The target is an Hsp20/alpha crystallin family protein from Halobaculum.

Target sequence: MSSFPFNETQVESRGGETSQATDWNVTQSTQEPTFQPNQQRFAYPDVDIVDAGDSVIAYVDLPGYDADDIRVRIDQQTLLIDATREEEIGETDTVVARERPTTVERMVTLPAVVRAGGAEAELNDGVCMISLPKAATDRYEEIHVKGE

Starting binder sequence: PPLSPSRQFIAYAGELSQSGKPENRRAAIDTAQNGVHLAQTEEQKRVFEEILARIEAGEPFTVRSFPDAEAIDEFLETEPGEIMLEIARDLRNQ

All structures and binding effects described here are predictions rather than measurements, and they may be mistaken.

The first variant carries P80→W, in helix 5 of the binder, where the proline only grazes target M107. It is predicted to bind far more loosely than the parent sequence, here the starting design, and is set aside. The model cannot place it reliably on the target, so no contacts are available to explain the loss.

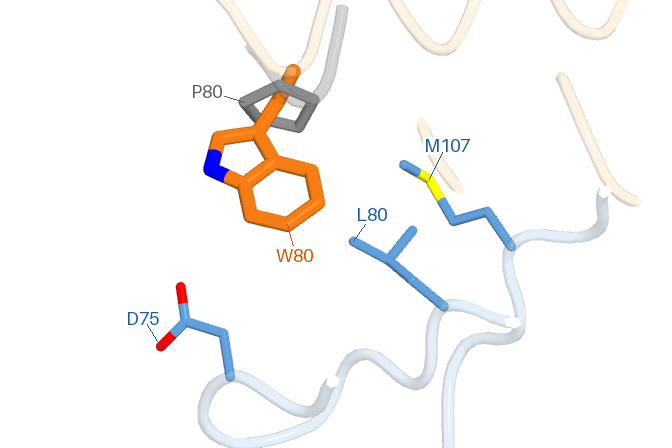
Binder P80→W is overlaid on the parent's pose near target D75, L80 and M107, with the old side chain in gray, the new one in orange and target residues in blue. Here and below, any dashes link polar atoms that lie close in one sampled model; only those that persist from model to model count as bonds in the text.

A11→R changes a helix 1 residue that has no consistent contact with the target. Predicted binding is essentially unchanged, and the parent sequence is retained. The arginine also makes no lasting contact, probably because the position lies away from the interface.

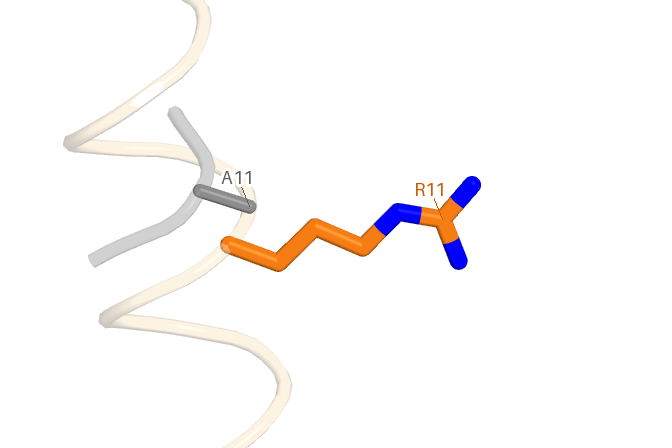
Binder A11→R is shown, with no target residue near enough to draw.

D90→R reverses a charge in helix 5, where the aspartate rests against target F42 and close to the similarly charged target E105. Relative to the parent sequence, the mutation gives a better predicted binder, and it is carried forward. The arginine keeps the F42 contact and reaches target T103, while binder E86 no longer sits close to E105. Relief of repulsion around this target glutamate is a likely reason for the gain.

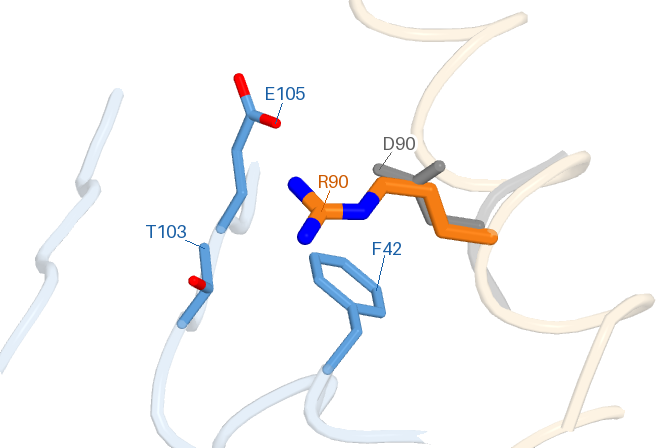
Binder D90→R is shown with target F42, T103 and E105.

I83→L alters a helix 5 residue that lies against target L80 and M107. The variant's computed binding is worse than that of the parent sequence, and it is discarded. Leucine touches the same residues, but the binder shifts on the target, and a new salt bridge between binder R90 and target E105 does not compensate. Since the two side chains are isomers, the hydrophobic patch appears sensitive to shape, favoring isoleucine's branch near the backbone.

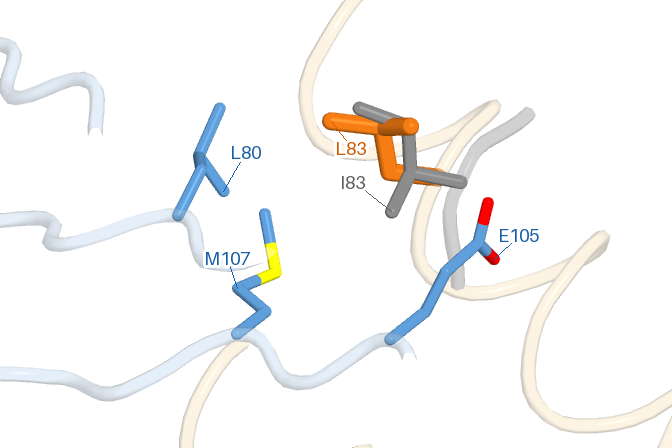
Binder I83→L is shown with target L80, E105 and M107.

A11→R is next tested in the R90 background, where the alanine still has no regular partner on the target. Predicted target engagement is comparable to that of the parent sequence, which stays in place. The arginine again forms no persistent contact, consistent with a position that contributes little to the interface.

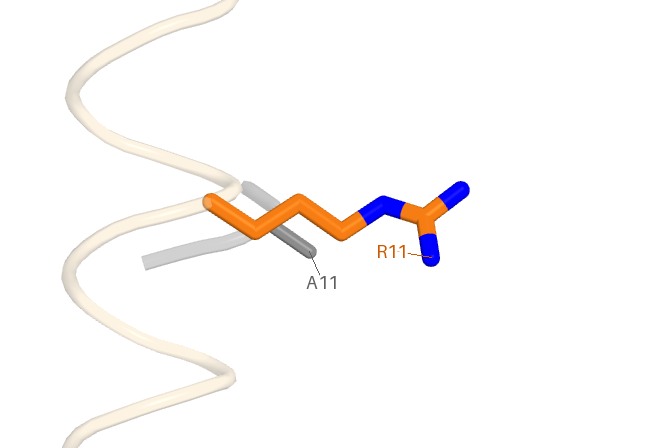
Binder A11→R is shown in the R90 background, with no target residue within drawing range.

P80→W is also evaluated in this background, replacing the proline that lightly brushes target M107. The resulting binder is predicted to be tighter than the parent sequence and becomes the new parent. The tryptophan spreads across target R73, I74, D75, T78, L80 and M107, and binder L38 gains contacts with target D75 and T78. The large ring probably covers strand surface that proline leaves exposed. The same mutation fared very poorly before D90→R, so its benefit may depend on that background, although variability in the prediction could also contribute.

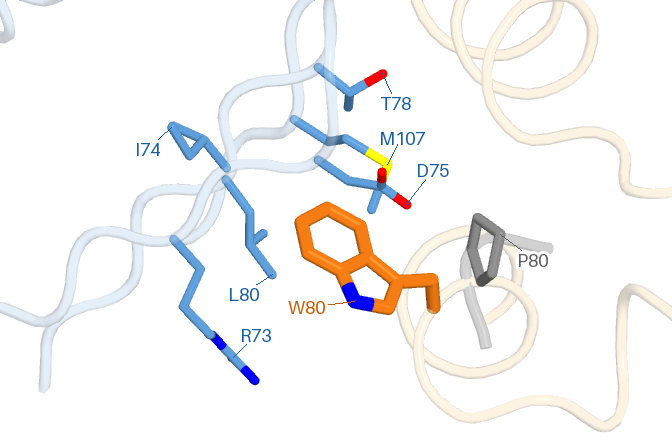
Binder P80→W is shown with target R73, I74, D75, T78, L80 and M107.

R90→Y replaces an arginine that, in the current model, lies against target F42, hydrogen-bonds to target Q40 and forms a salt bridge with target E105. The prediction is a regression from the parent sequence, so arginine stays. Tyrosine keeps only the F42 contact, the pose moves, and binder E86 again approaches the like charge of E105. Aspartate, tyrosine and arginine all touch F42, which suggests that arginine's advantage comes from its positive charge and polar reach.

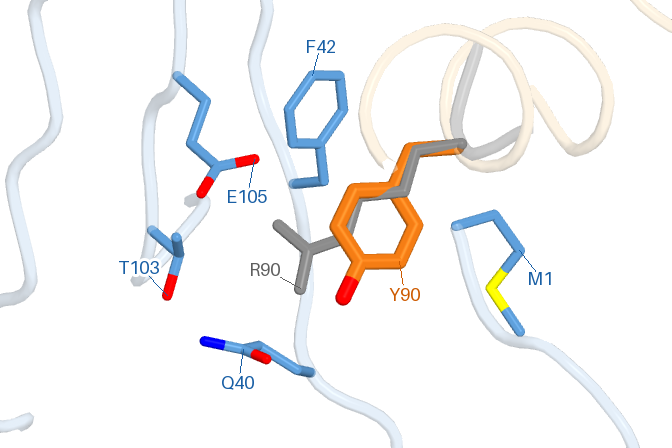
Binder R90→Y is shown with target Q40, F42, T103 and E105.

N34→A + Q94→N combines two mutations. N34, in helix 2, touches target M107 and hydrogen-bonds to the backbone of M107 and T109 and to the T109 side chain, while Q94, at the binder's C-terminus, hydrogen-bonds to the backbone of target F42. Together they make a better predicted binder than the parent sequence, and both are carried forward.

A34 keeps only the M107 contact, and N94 preserves the bond to F42. Binder D30 and I87 now touch M107, and binder W80 gains a hydrogen bond to target D75 while losing target R73 and I74. Binder H37 leaves T109. The smaller residue at 34 may let the helices settle around M107, but neither mutation is tested alone, so the gain belongs to the pair.

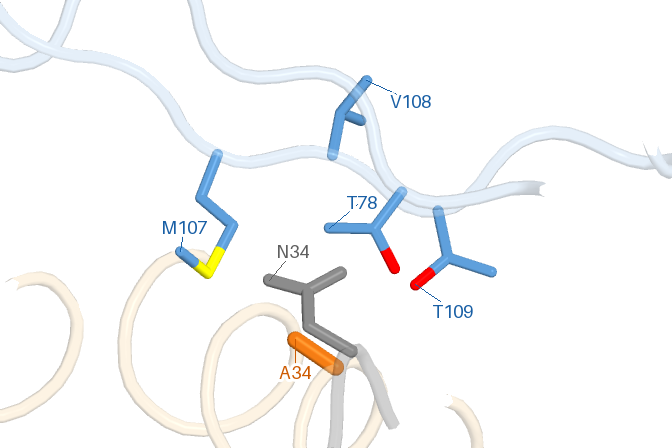
Binder N34→A is shown with target T78, M107, V108 and T109.

I87→R puts a charge in helix 5 where isoleucine contacts target Y44, E105 and M107. Computed binding is much worse than for the parent sequence, and the variant is dropped. Arginine still touches E105 and M107 but loses Y44, and it forms no salt bridge with E105. Binder I83 also loses M107, and binder E79 loses its salt bridge to target R73. A long, charged side chain probably disrupts a site that depends on compact hydrophobic packing.

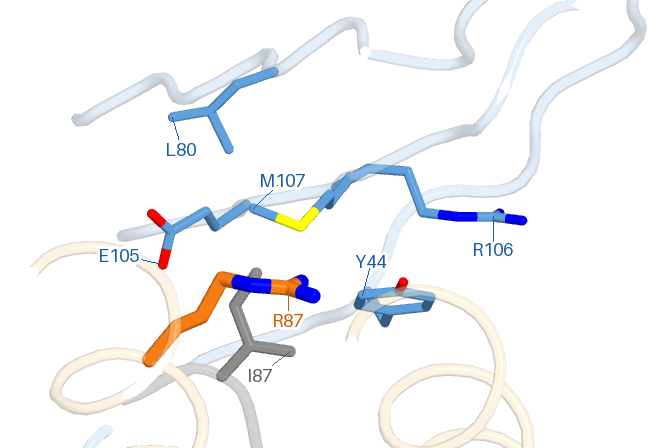
Binder I87→R is shown with target Y44, L80, E105, R106 and M107.

D30→K reverses a charge in helix 2. The aspartate hydrogen-bonds to target Y44, forms a salt bridge with target R106 and touches target M107. Predicted engagement is sharply reduced relative to the parent sequence, which is kept. No dependable bound arrangement emerges, so the explanation rests on chemistry: lysine cannot accept a hydrogen bond through its charged side chain, and it would repel R106.

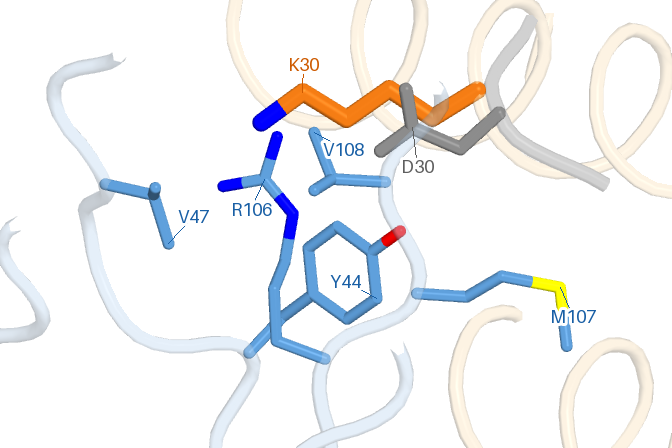
Binder D30→K is overlaid on the parent's pose near target Y44, R106 and M107.

A27→E enlarges a helix 2 residue that sits against target Y44. The resulting binder is expected to be far looser than the parent sequence and is not retained. Glutamate still touches Y44, and the other contact changes are gains, so the contacts alone do not explain the drop. One possibility is that a carboxylate is costly to accommodate where a methyl group meets the aromatic ring.

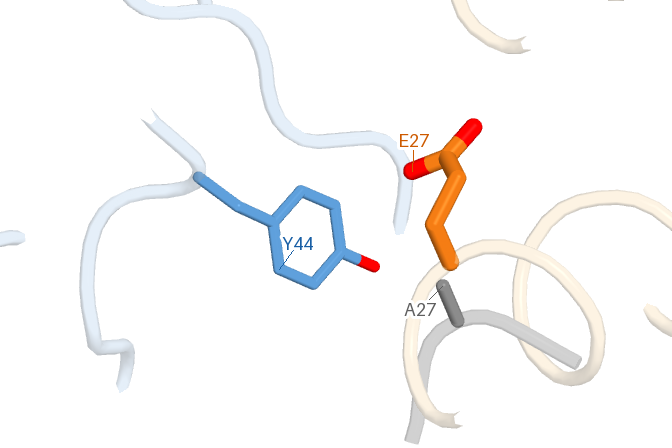
Binder A27→E is shown with target Y44.

L38→Y + I87→V changes both interface helices. L38, in helix 2, rests on target D75 and T78, and I87 meets target Y44, E105 and M107. The prediction is a large regression from the parent sequence, and neither mutation is kept. Y38 hydrogen-bonds to the D75 backbone and to T78, while V87 no longer reaches M107. The binder shifts, with its A34, H37 and E79 losing target M107, Q77 and R73, respectively. Weaker packing around M107 may be responsible, although this variant cannot separate the two mutations.

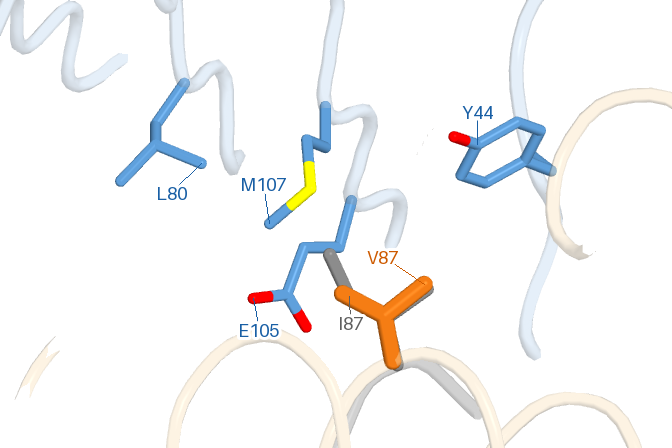
Binder I87→V is shown with target Y44, L80, E105 and M107.

L38→Y is then tested alone, replacing the leucine that contacts target D75 and T78. Relative to the parent sequence, it makes a poorer predicted binder, so leucine stays. Tyrosine keeps both contacts and adds hydrogen bonds to the D75 backbone and T78, which leaves the loss without an obvious structural cause. The decline is smaller than for the double mutation, suggesting that I87→V adds a cost of its own in that combination.

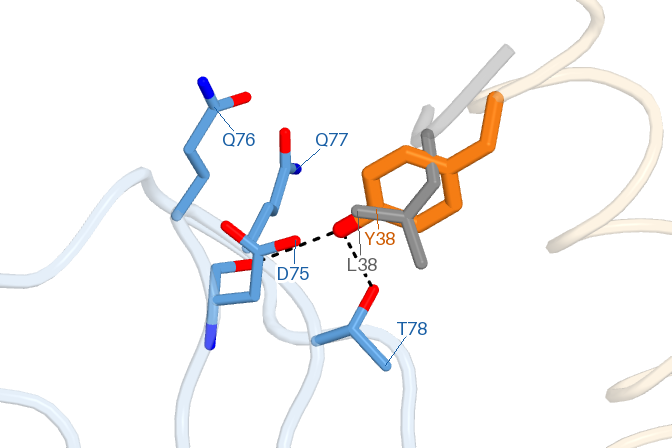
Binder L38→Y is shown with target D75, Q76, Q77 and T78.

E79→D shortens the helix 5 side chain that forms a salt bridge with target R73. The variant's computed binding is about equivalent to that of the parent sequence, which is retained. Aspartate makes no stable contact with the target, and binder I83 loses target M107. The salt bridge therefore appears dispensable, perhaps because water competes for it at the rim of the interface.

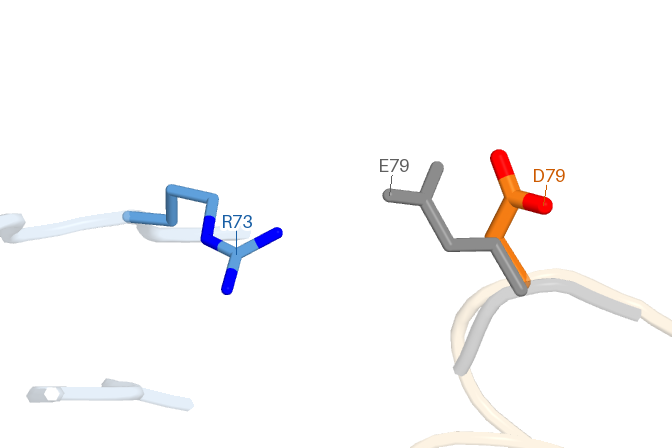
Binder E79→D is shown with target R73.

E86→R reverses the charge of a helix 5 residue that makes only marginal contact with target E105. Predicted engagement is comparable to that of the parent sequence, and the mutation is not adopted. R86 forms a salt bridge with E105, as does binder R90, but it also comes near the positive target R73. The attraction and repulsion may roughly cancel.

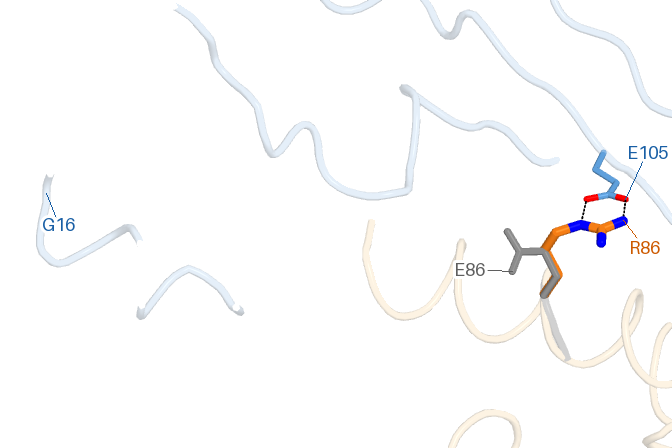
Binder E86→R is shown with target G16 and E105.

A34→N + N94→V restores the original residue at 34, where alanine touches target M107, and replaces the terminal asparagine that hydrogen-bonds to the backbone of target F42. The resulting binder is predicted to be looser than the parent sequence and is set aside. N34 regains its hydrogen bonds to M107 and target T109, and V94 touches F42 without bonding to it. Binder D30 and I87 lose M107, and binder W80 loses its hydrogen bond to target D75, undoing the contacts gained with N34→A + Q94→N. This fits a preference for alanine at 34, but the lost bond at 94 could also account for the decline.

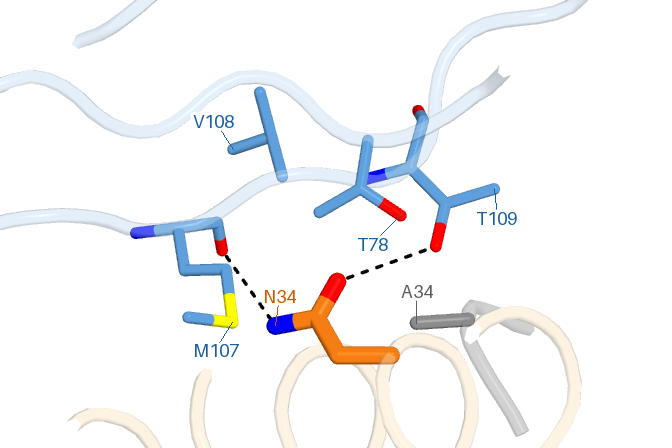
Binder A34→N is shown with target T78, M107, V108 and T109.

The best design overall carries N34→A + P80→W + D90→R + Q94→N. It is predicted to bind far better than the starting design, with a confidently modelled interface.

Final binder sequence: PPLSPSRQFIAYAGELSQSGKPENRRAAIDTAQAGVHLAQTEEQKRVFEEILARIEAGEPFTVRSFPDAEAIDEFLETEWGEIMLEIARRLRNN

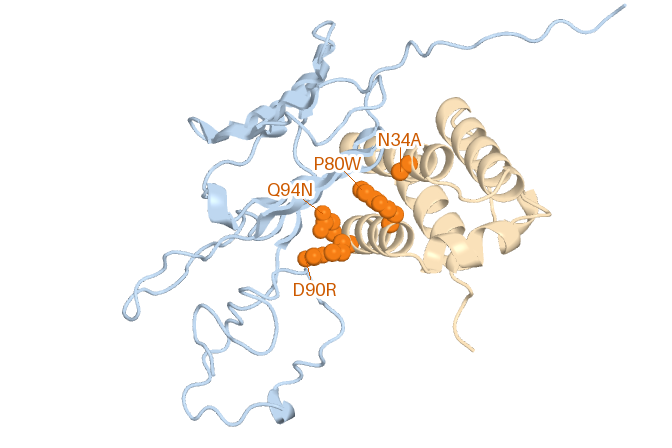
The final complex is shown with the target in pale blue, the binder in pale orange and the side chains that differ from the start as orange spheres.

The predictions favor a binder whose helices 2 and 5 cover the target's hydrophobic surface at F42, Y44, L80 and M107. Isoleucine is preferred at binder positions 83 and 87, supported by M84 and L91, which were not varied. Binder position 27 suits a small, uncharged residue against target Y44, and position 30 suits an acid that can engage both Y44 and target R106. Binder R26, also unvaried, pairs with target D46. Near target E105, binder position 90 favors arginine, and in that background a tryptophan at 80 extends the interface toward target D75 and T78 alongside binder L38. Alanine at binder position 34 and asparagine at 94 are favored as a pair.

The models disfavor lysine at binder position 30, glutamate at 27, arginine at 87, leucine at 83 and tyrosine at 38 or 90, while the substitutions tried at 11, 79 and 86 make little difference. Overall, close packing around target Y44 and M107, with compatible charges at target E105 and R106, appears to matter more for predicted binding than additional polar contacts at the edge of the site.